Side-chain replacements in a minibinder against an FMN-binding domain-containing protein

The surface to be covered on the target, an FMN-binding domain-containing protein, is built from loops, helical stretches and a strand, with charged side chains lying among tyrosines, serines and glycines. The binder has 77 residues. No design here has been made or assayed, and all structures and outcomes are computed.

Target sequence: MNLKYIVMLVVFLVYQNISLPKNIQKKVDKEISETFQVETFQFNPFKVPAEISKQLPSEFGSDNFFQIQTNNKLLGYAYVSKAPSKTDQFDYLVLLDAELVVLNAKVLVYREDYGGEIGSKRWLKQFVGKTQNDDLRYGDNIMAISGATISVRSMTAAMNNLLQSLKILHSKEII

Starting binder, the first incumbent: MSIEELAAALRNATPEELQELIREMAERYGPNPSQFHYDLRRELRRRYGPGDDEDGKFDGDLLNDFFDSFADYIESQ

The predicted pose of the binder on its target:
């Protein structure tokens, strides 16, 4: 059986399972519910003072960093942003607990053929358990993916910049 | 044959038929799983468009879950 038929068979099987959230917010809601094991939650923007946000390695706008709460209890935080791939950008989500430990990292949207394997849970699980006290380095403590060098470097840098930003915010008692 | 009839036939494939497909995929792509991911993703985007990912035409998460399962299978051989 040639490659063309094998690819068509796999495409057909993948197509049969299409039943997913069609926008970024639906994907984020699903990941929050699954990660924190809650059916409902409050998803509230958390504002970083503008004079502080200008000093941070990561971007903190009005609508990309959130507190996650249920019954007036803080469960943790969500950070949503974009990072570069070879020819485009991808959207990613990071979920942290109330102590700023990474619970989950997810690629929400990937927009080109090359490097999409950074969305793999096998690779992304390396970020689980990381904190603001970690220094993430591609090819050192974060393993590479053959064939996805630009996107792996980009995601690793994005995660490290976030952790360093959270370190600053925590030291200033903003979070 | 309709798409639904083809789907039913695939779901009812014998264990031997499924095993032969998996063996062929493992022989082709086992040495380079990243090439498999690229080929499969490119074909999905070709057939369904770039998939305005906000409105999603194909499921990139299911693709990655399939790839993870395939990688696990290859490592078990």
């Amino acid at each position: 059986m040639n490659l063309k038929y094998i690819v068509m068979l796999v495409v057909f099987l993948v197509y049969q399972n299409i039943s997913l959230p069609k926008n970024i917010q639906k994907k984020v809601d699903k990941e929050i519910s699954e990660t924190f094991q809650v059916e409902t939650f409050q998803f509230n923007p958390f504002k970083v003072p503008a004079e502080i946000s200008k000093q941070l390695p990561s971007e903190f706008g009005s609508d990309n960093f959130f507190q996650i709460q249920t019954n007036n209890k803080l469960l943790g935080y969500a950070y949503v942003s974009k990072a570069p791939s070879k020819t485009d950008q991808f959207d990613y989500l990071v979920l942290l607990d109330a102590e700023l430990v990474v619970l989950n990292a997810k690629v929400l949207v990937y927009r080109e053929d090359y490097g999409g394997e950074i969305g793999s849970k096998r690779w992304l699980k390396q970020f689980v358990g990381k904190t603001q006290n970690d220094d993430l380095r591609y090819g050192d403590n974060i393993m590479a993916i053959s064939g996805a060098t630009i996107s792996v470097r980009s995601m690793t840098a994005a995660m490290n910049n976030l952790l360093q930003s959270l370190k600053i915010l925590h030291s200033k008692e903003i979070i | 044959m309709s798409i639904e009839e083809l789907a039913a036939a695939l779901r009812n494939a014998t264990p031997e038929e499924l095993q032969e497909l998996i063996r062929e995929m493992a022989e082709r792509y086992g040495p380079n799983p990243s090439q498999f991911h690229y080929d499969l993703r490119r074909e999905l985007r070709r057939r369904y468009g770039p998939g305005d990912d906000e409105d999603g035409k194909f499921d990139g998460d299911l693709l990655n879950d399939f790839f993870d399962s395939f990688a696990d299978y290859i490592e078990s051989q």

Trial 1 puts methionine in place of binder Asp59, a loop residue whose partners are unknown because the starting design has no reliable placement on the target. Predicted binding worsens. The variant is equally hard to place, so contacts offer no explanation.

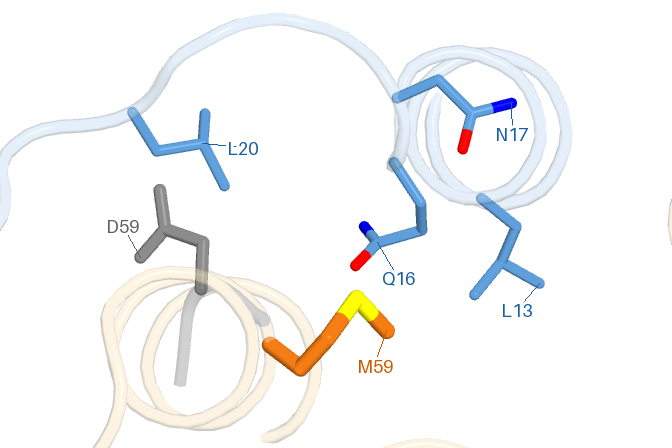
Methionine (orange) in place of Asp59 (gray), with target Leu13, Gln16, Asn17 and Leu20 in blue. Only one of the repeated predictions is pictured each time, with dashes for its possible hydrogen bonds; only those that persist from model to model count as bonds in the text.

Trial 2 puts phenylalanine in place of Leu44 in the binder's third helix, also without known partners. The predicted outcome is a loss of affinity. No dependable pose emerges to show what the larger ring does.

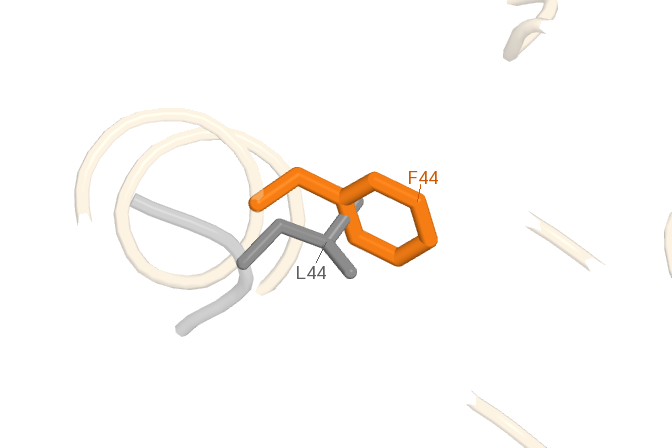
Phenylalanine in place of Leu44, with the old binder laid onto the new pose.

Trial 3 puts glutamine in place of Ser34 in binder helix 3 and asparagine in place of Asp68 in helix 4, neither with assignable contacts. With both in place, the modelled binder appears to underperform the incumbent. Its position stays uncertain, and the two effects cannot be separated.

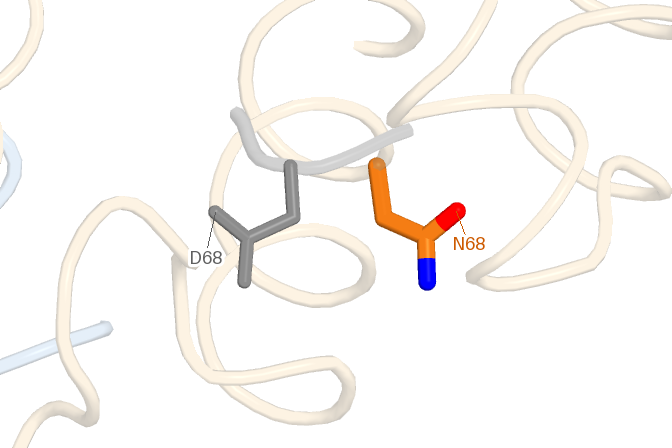
Asparagine in place of Asp68, with the old binder laid onto the new pose.

Trial 4 pairs serine in place of binder loop residue Glu54 with methionine in place of Asp68. This binder computes as a weaker hit than the incumbent. Two acids are gone, but without a settled pose neither can be tied to a target partner.

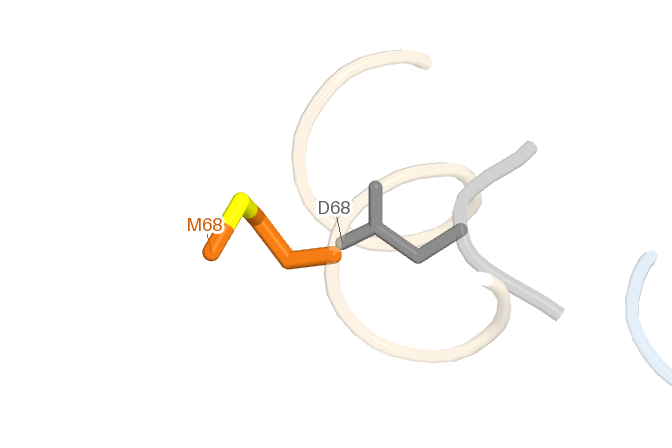
Methionine in place of Asp68, with the old binder laid onto the new pose.

Trial 5 puts threonine in place of binder Asp59. Predicted binding worsens, and the placement remains unresolved. Since methionine also falls short here, the loop may prefer aspartate, though the inference is tentative.

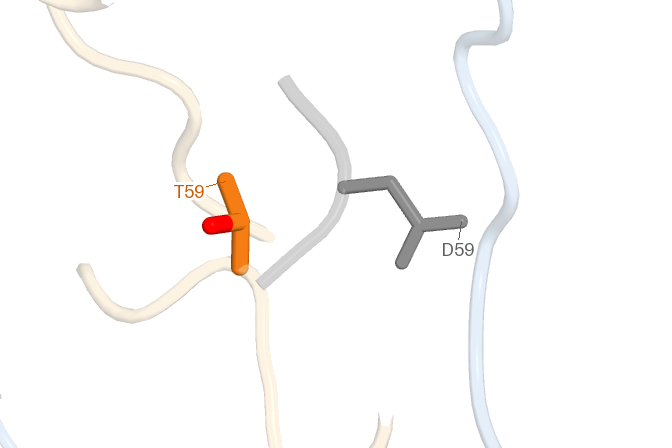
Threonine in place of Asp59, with the old binder laid onto the new pose.

Trial 6 puts aspartate in place of binder Gly51, a loop residue with no established contacts. The predicted outcome is a large gain of affinity, and the variant becomes the incumbent. The binder now takes a definite pose, with Asp51 grazing target Lys22 and Tyr110. Such light contact hardly explains the gain; replacing glycine may also restrict the loop's motion.

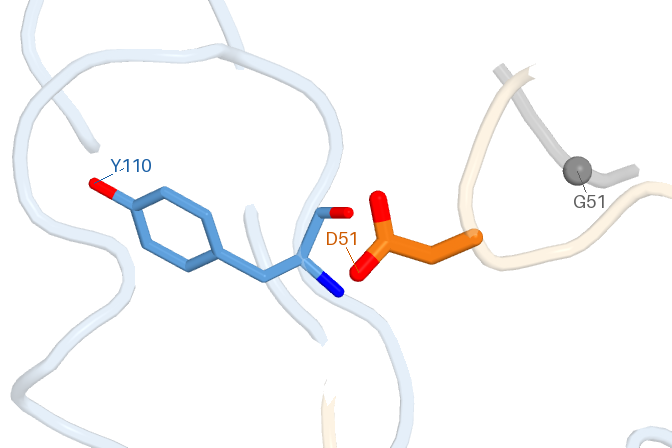
Aspartate in place of Gly51, with target Tyr110.

Trial 7 puts lysine in place of Ile3 in binder helix 1 and aspartate in place of Leu62 in helix 4. Ile3 brushes target Val11, while Leu62 rests against target Val14 and Ile18. With these replacements, the modelled binder appears to fall far below the incumbent, and it loses its defined pose. Charges probably suit these nonpolar partners poorly, although neither replacement can be blamed alone.

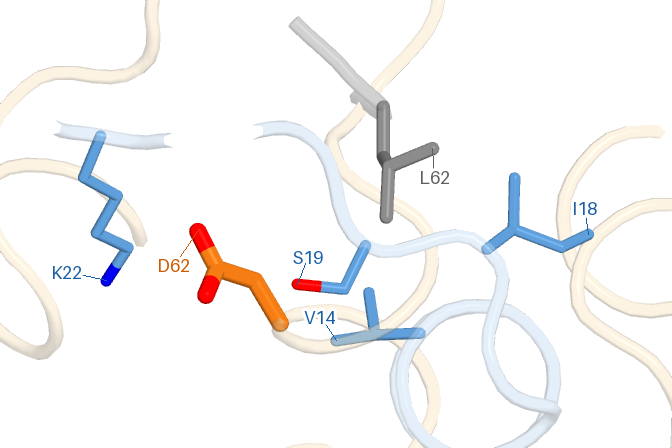
Aspartate in place of Leu62, laid onto the earlier pose, with target Val14, Ile18, Ser19 and Lys22.

Trial 8 puts tyrosine in place of binder Lys57, a loop residue in slight contact with target Tyr15 and Lys22. This binder is a far weaker predicted hit than the incumbent and can no longer be placed reliably. The lysine's faint contacts do not account for so large a drop; its charge may help balance its own acidic loop.

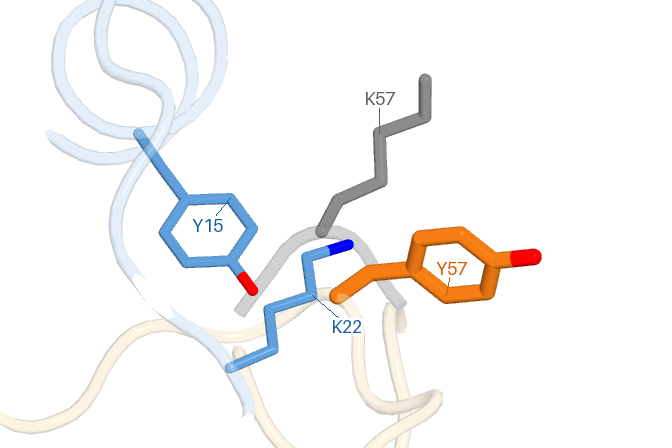
Tyrosine in place of Lys57, with target Tyr15 and Lys22.

Trial 9 puts proline in place of binder Arg11, a loop residue that just reaches target Phe12. Predicted binding improves, and the proline is carried forward. Pro11 has no lasting target contact, but the pose shifts. Binder Leu6 leaves target Met8, and binder Asp53 and Gly56 lose backbone hydrogen bonds to target Lys22. Binder Arg41 now lies against target Tyr110, while Asp51 meets target Val109 and forms a salt bridge with Lys27. Proline plausibly acts indirectly, stiffening its loop in a way that favors this arrangement.

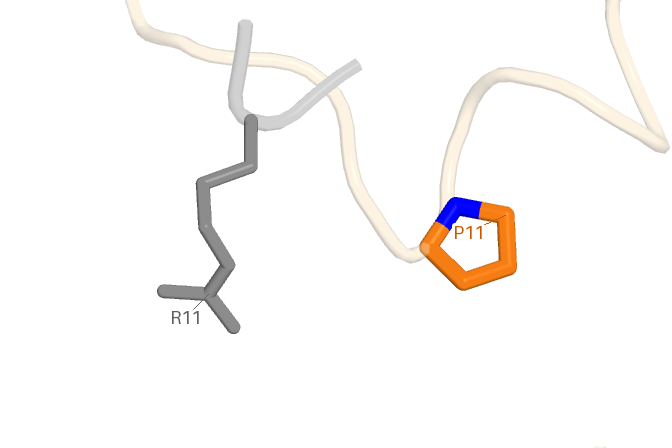
Proline in place of Arg11, with the old binder laid onto the new pose.

Trial 10 puts glycine in place of Pro31 and serine in place of Gly56, both in binder loops and without persistent target contact. The predicted outcome is a gain of affinity, and both join the incumbent. Neither new residue engages the target steadily. Binder Asp51 and Asp52 move from target Val109 to Tyr110 and Arg111 respectively, the bridge to Lys27 disappears, and binder Asn64 settles against target Ser120. Altered loop geometry may adjust the fit, but the credit cannot be divided.

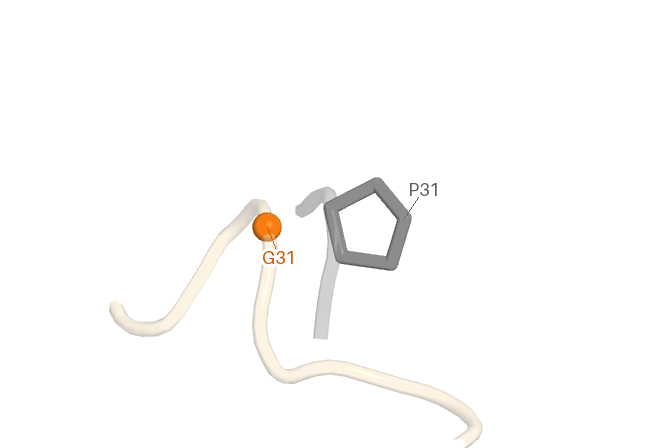
Glycine in place of Pro31, with no target residue near enough to draw.

Trial 11 puts aspartate in place of Asn64 in binder helix 4. The asparagine lies against target Gly119 and Ser120 and hydrogen-bonds to the Gly119 backbone. With aspartate in place, the modelled binder appears to underperform the incumbent. Asp64 still touches Gly119 but loses the hydrogen bond and Ser120, and binder Phe67 comes away from target Glu117 and Ser120. The likely reason is that an amide can donate a hydrogen bond to a backbone carbonyl, whereas a carboxylate cannot.

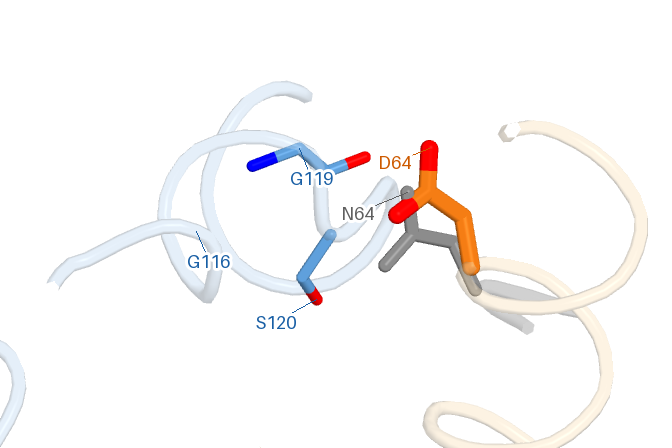
Aspartate in place of Asn64, with target Gly116, Gly119 and Ser120.

Trial 12 puts arginine in place of Glu75, which forms a salt bridge from binder helix 4 to target Arg122. This binder computes as a weaker hit than the incumbent. Arg75 brings positive charge close to Arg122, and binder Ser34 loses its hydrogen bond to target Glu117. Turning attraction into repulsion probably outweighs a new hydrogen bond from binder Asp51 to the backbone of target Tyr110.

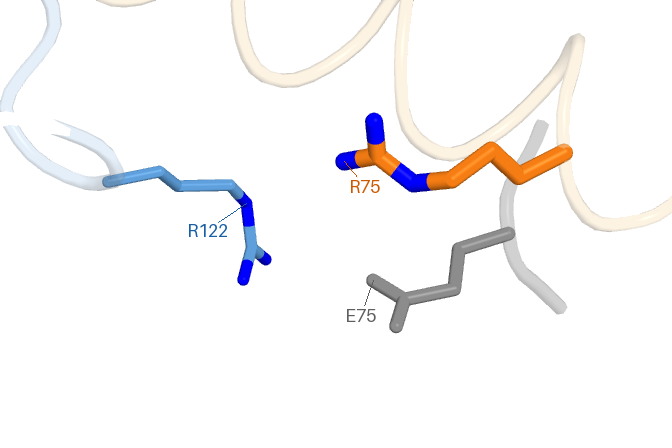
Arginine in place of Glu75, with target Arg122.

Trial 13 puts lysine in place of Phe67 and glutamate in place of Asp72, both in binder helix 4. Phe67 covers target Glu117 and Ser120, and Asp72 forms a salt bridge with target Arg122. Predicted binding worsens sharply, leaving no trustworthy pose. Losing the flat ring is the larger chemical change, but the longer acid could also disturb the fit, and neither is tried alone.

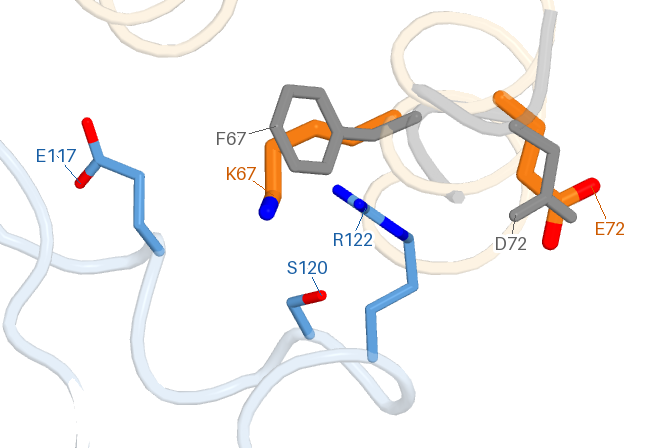
Lysine in place of Phe67 and glutamate in place of Asp72, with target Glu117, Ser120 and Arg122.

Trial 14 puts tyrosine in place of His37 in binder helix 3 and phenylalanine in place of loop residue Glu54. His37 sits against target Gly116 and Glu117, while Glu54 has no regular target partner. The predicted outcome is a large loss of affinity. Tyr37 keeps the packing and adds a hydrogen bond to the Gly116 backbone, and Phe54 finds no steady contact. Elsewhere, binder Asp53 gains a salt bridge to target Lys27, but binder Asp61 loses its bridge to Lys30 and Asp51 leaves Tyr110. The local contacts do not explain the drop; either replacement may unsettle the wider interface.

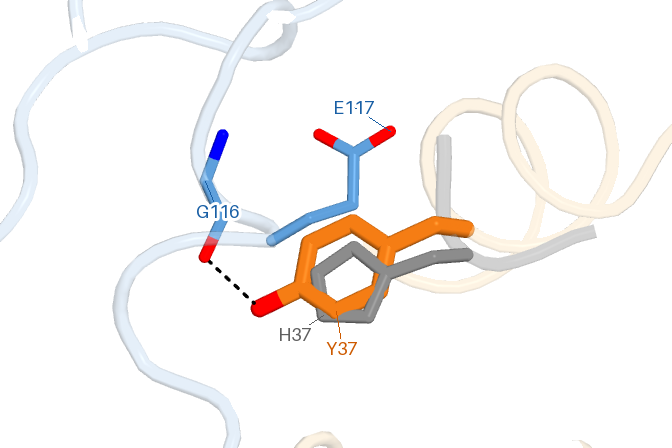
Tyrosine in place of His37, with target Gly116 and Glu117.

Trial 15 puts glutamate in place of Asp61 and glutamine in place of Ala71 in binder helix 4. Asp61 forms salt bridges with target Lys30 and Lys106, near the like-charged Glu31, and Ala71 touches target Arg122. With both in place, the modelled binder appears to trail the incumbent. Those contacts persist and Glu61 adds packing against Lys106, yet binder Asp52 no longer packs against target Arg111, nor Phe67 against Ser120. One or both longer side chains may nudge the binder out of its close fit.

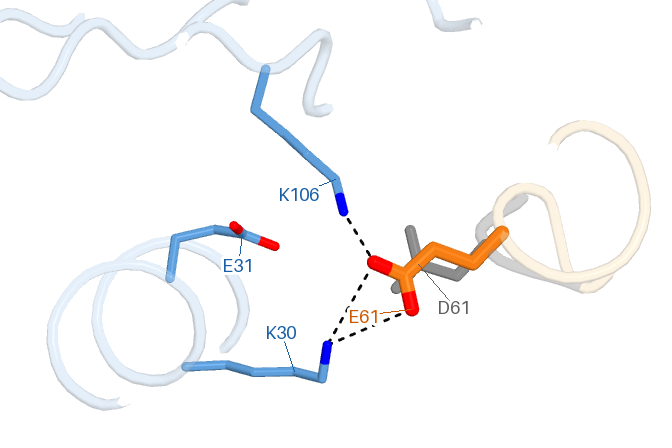
Glutamate in place of Asp61, with target Lys30, Glu31 and Lys106.

The best design is the incumbent from trial 10, carrying Pro11, Gly31, Asp51 and Ser56. It has a confidently modelled interface and is predicted to bind far better than the start.

Final binder: MSIEELAAALPNATPEELQELIREMAERYGGNPSQFHYDLRRELRRRYGPDDDEDSKFDGDLLNDFFDSFADYIESQ

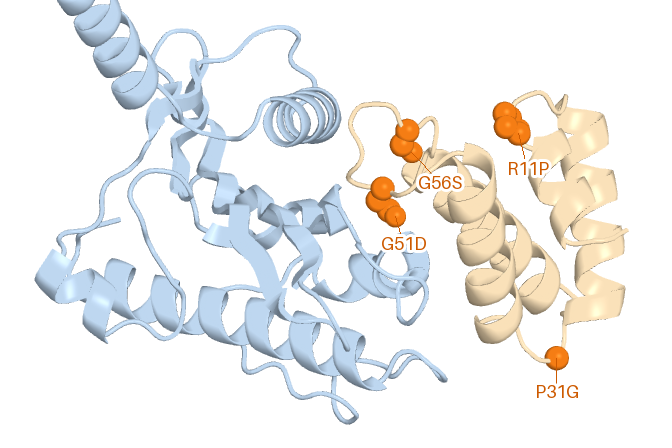
The final complex, with the target pale blue, the binder pale orange and side chains that differ from the start as orange spheres.

The predictions favor a binder whose third and fourth helices carry the interface. On helix 3, small polar Ser34 hydrogen-bonds to target Glu117 and the Ser146 backbone, the His37 ring covers Gly116 and Glu117, and aromatic Tyr38 lies against Asp113 and Tyr114. Long basic side chains follow: binder Arg41 bonds to the backbone of target Tyr110 and Glu112, Arg42 touches Asp113, and Arg45 forms a salt bridge with it.

On helix 4, the predictions favor acids facing the target's bases: Asp61 for Lys30 and Lys106, Asp65 for Lys121, and Asp72 and Glu75 for Arg122. Among them, binder Asp68 hydrogen-bonds to target Ser120 and the Lys121 backbone, Asn64 supplies an amide donor, and Phe67 supplies a ring for packing. In the binder's loops, they favor Asp51 and Asp52 beside target Tyr110 and Arg111, along with Pro11 and the pairing of Gly31 with Ser56.

They disfavor a positive charge at binder position 75, an acid at 64 and tyrosine at 57. Lysine at 67, tyrosine at 37 and longer side chains at 61, 71 or 72 also warrant caution, although that evidence comes only from paired replacements.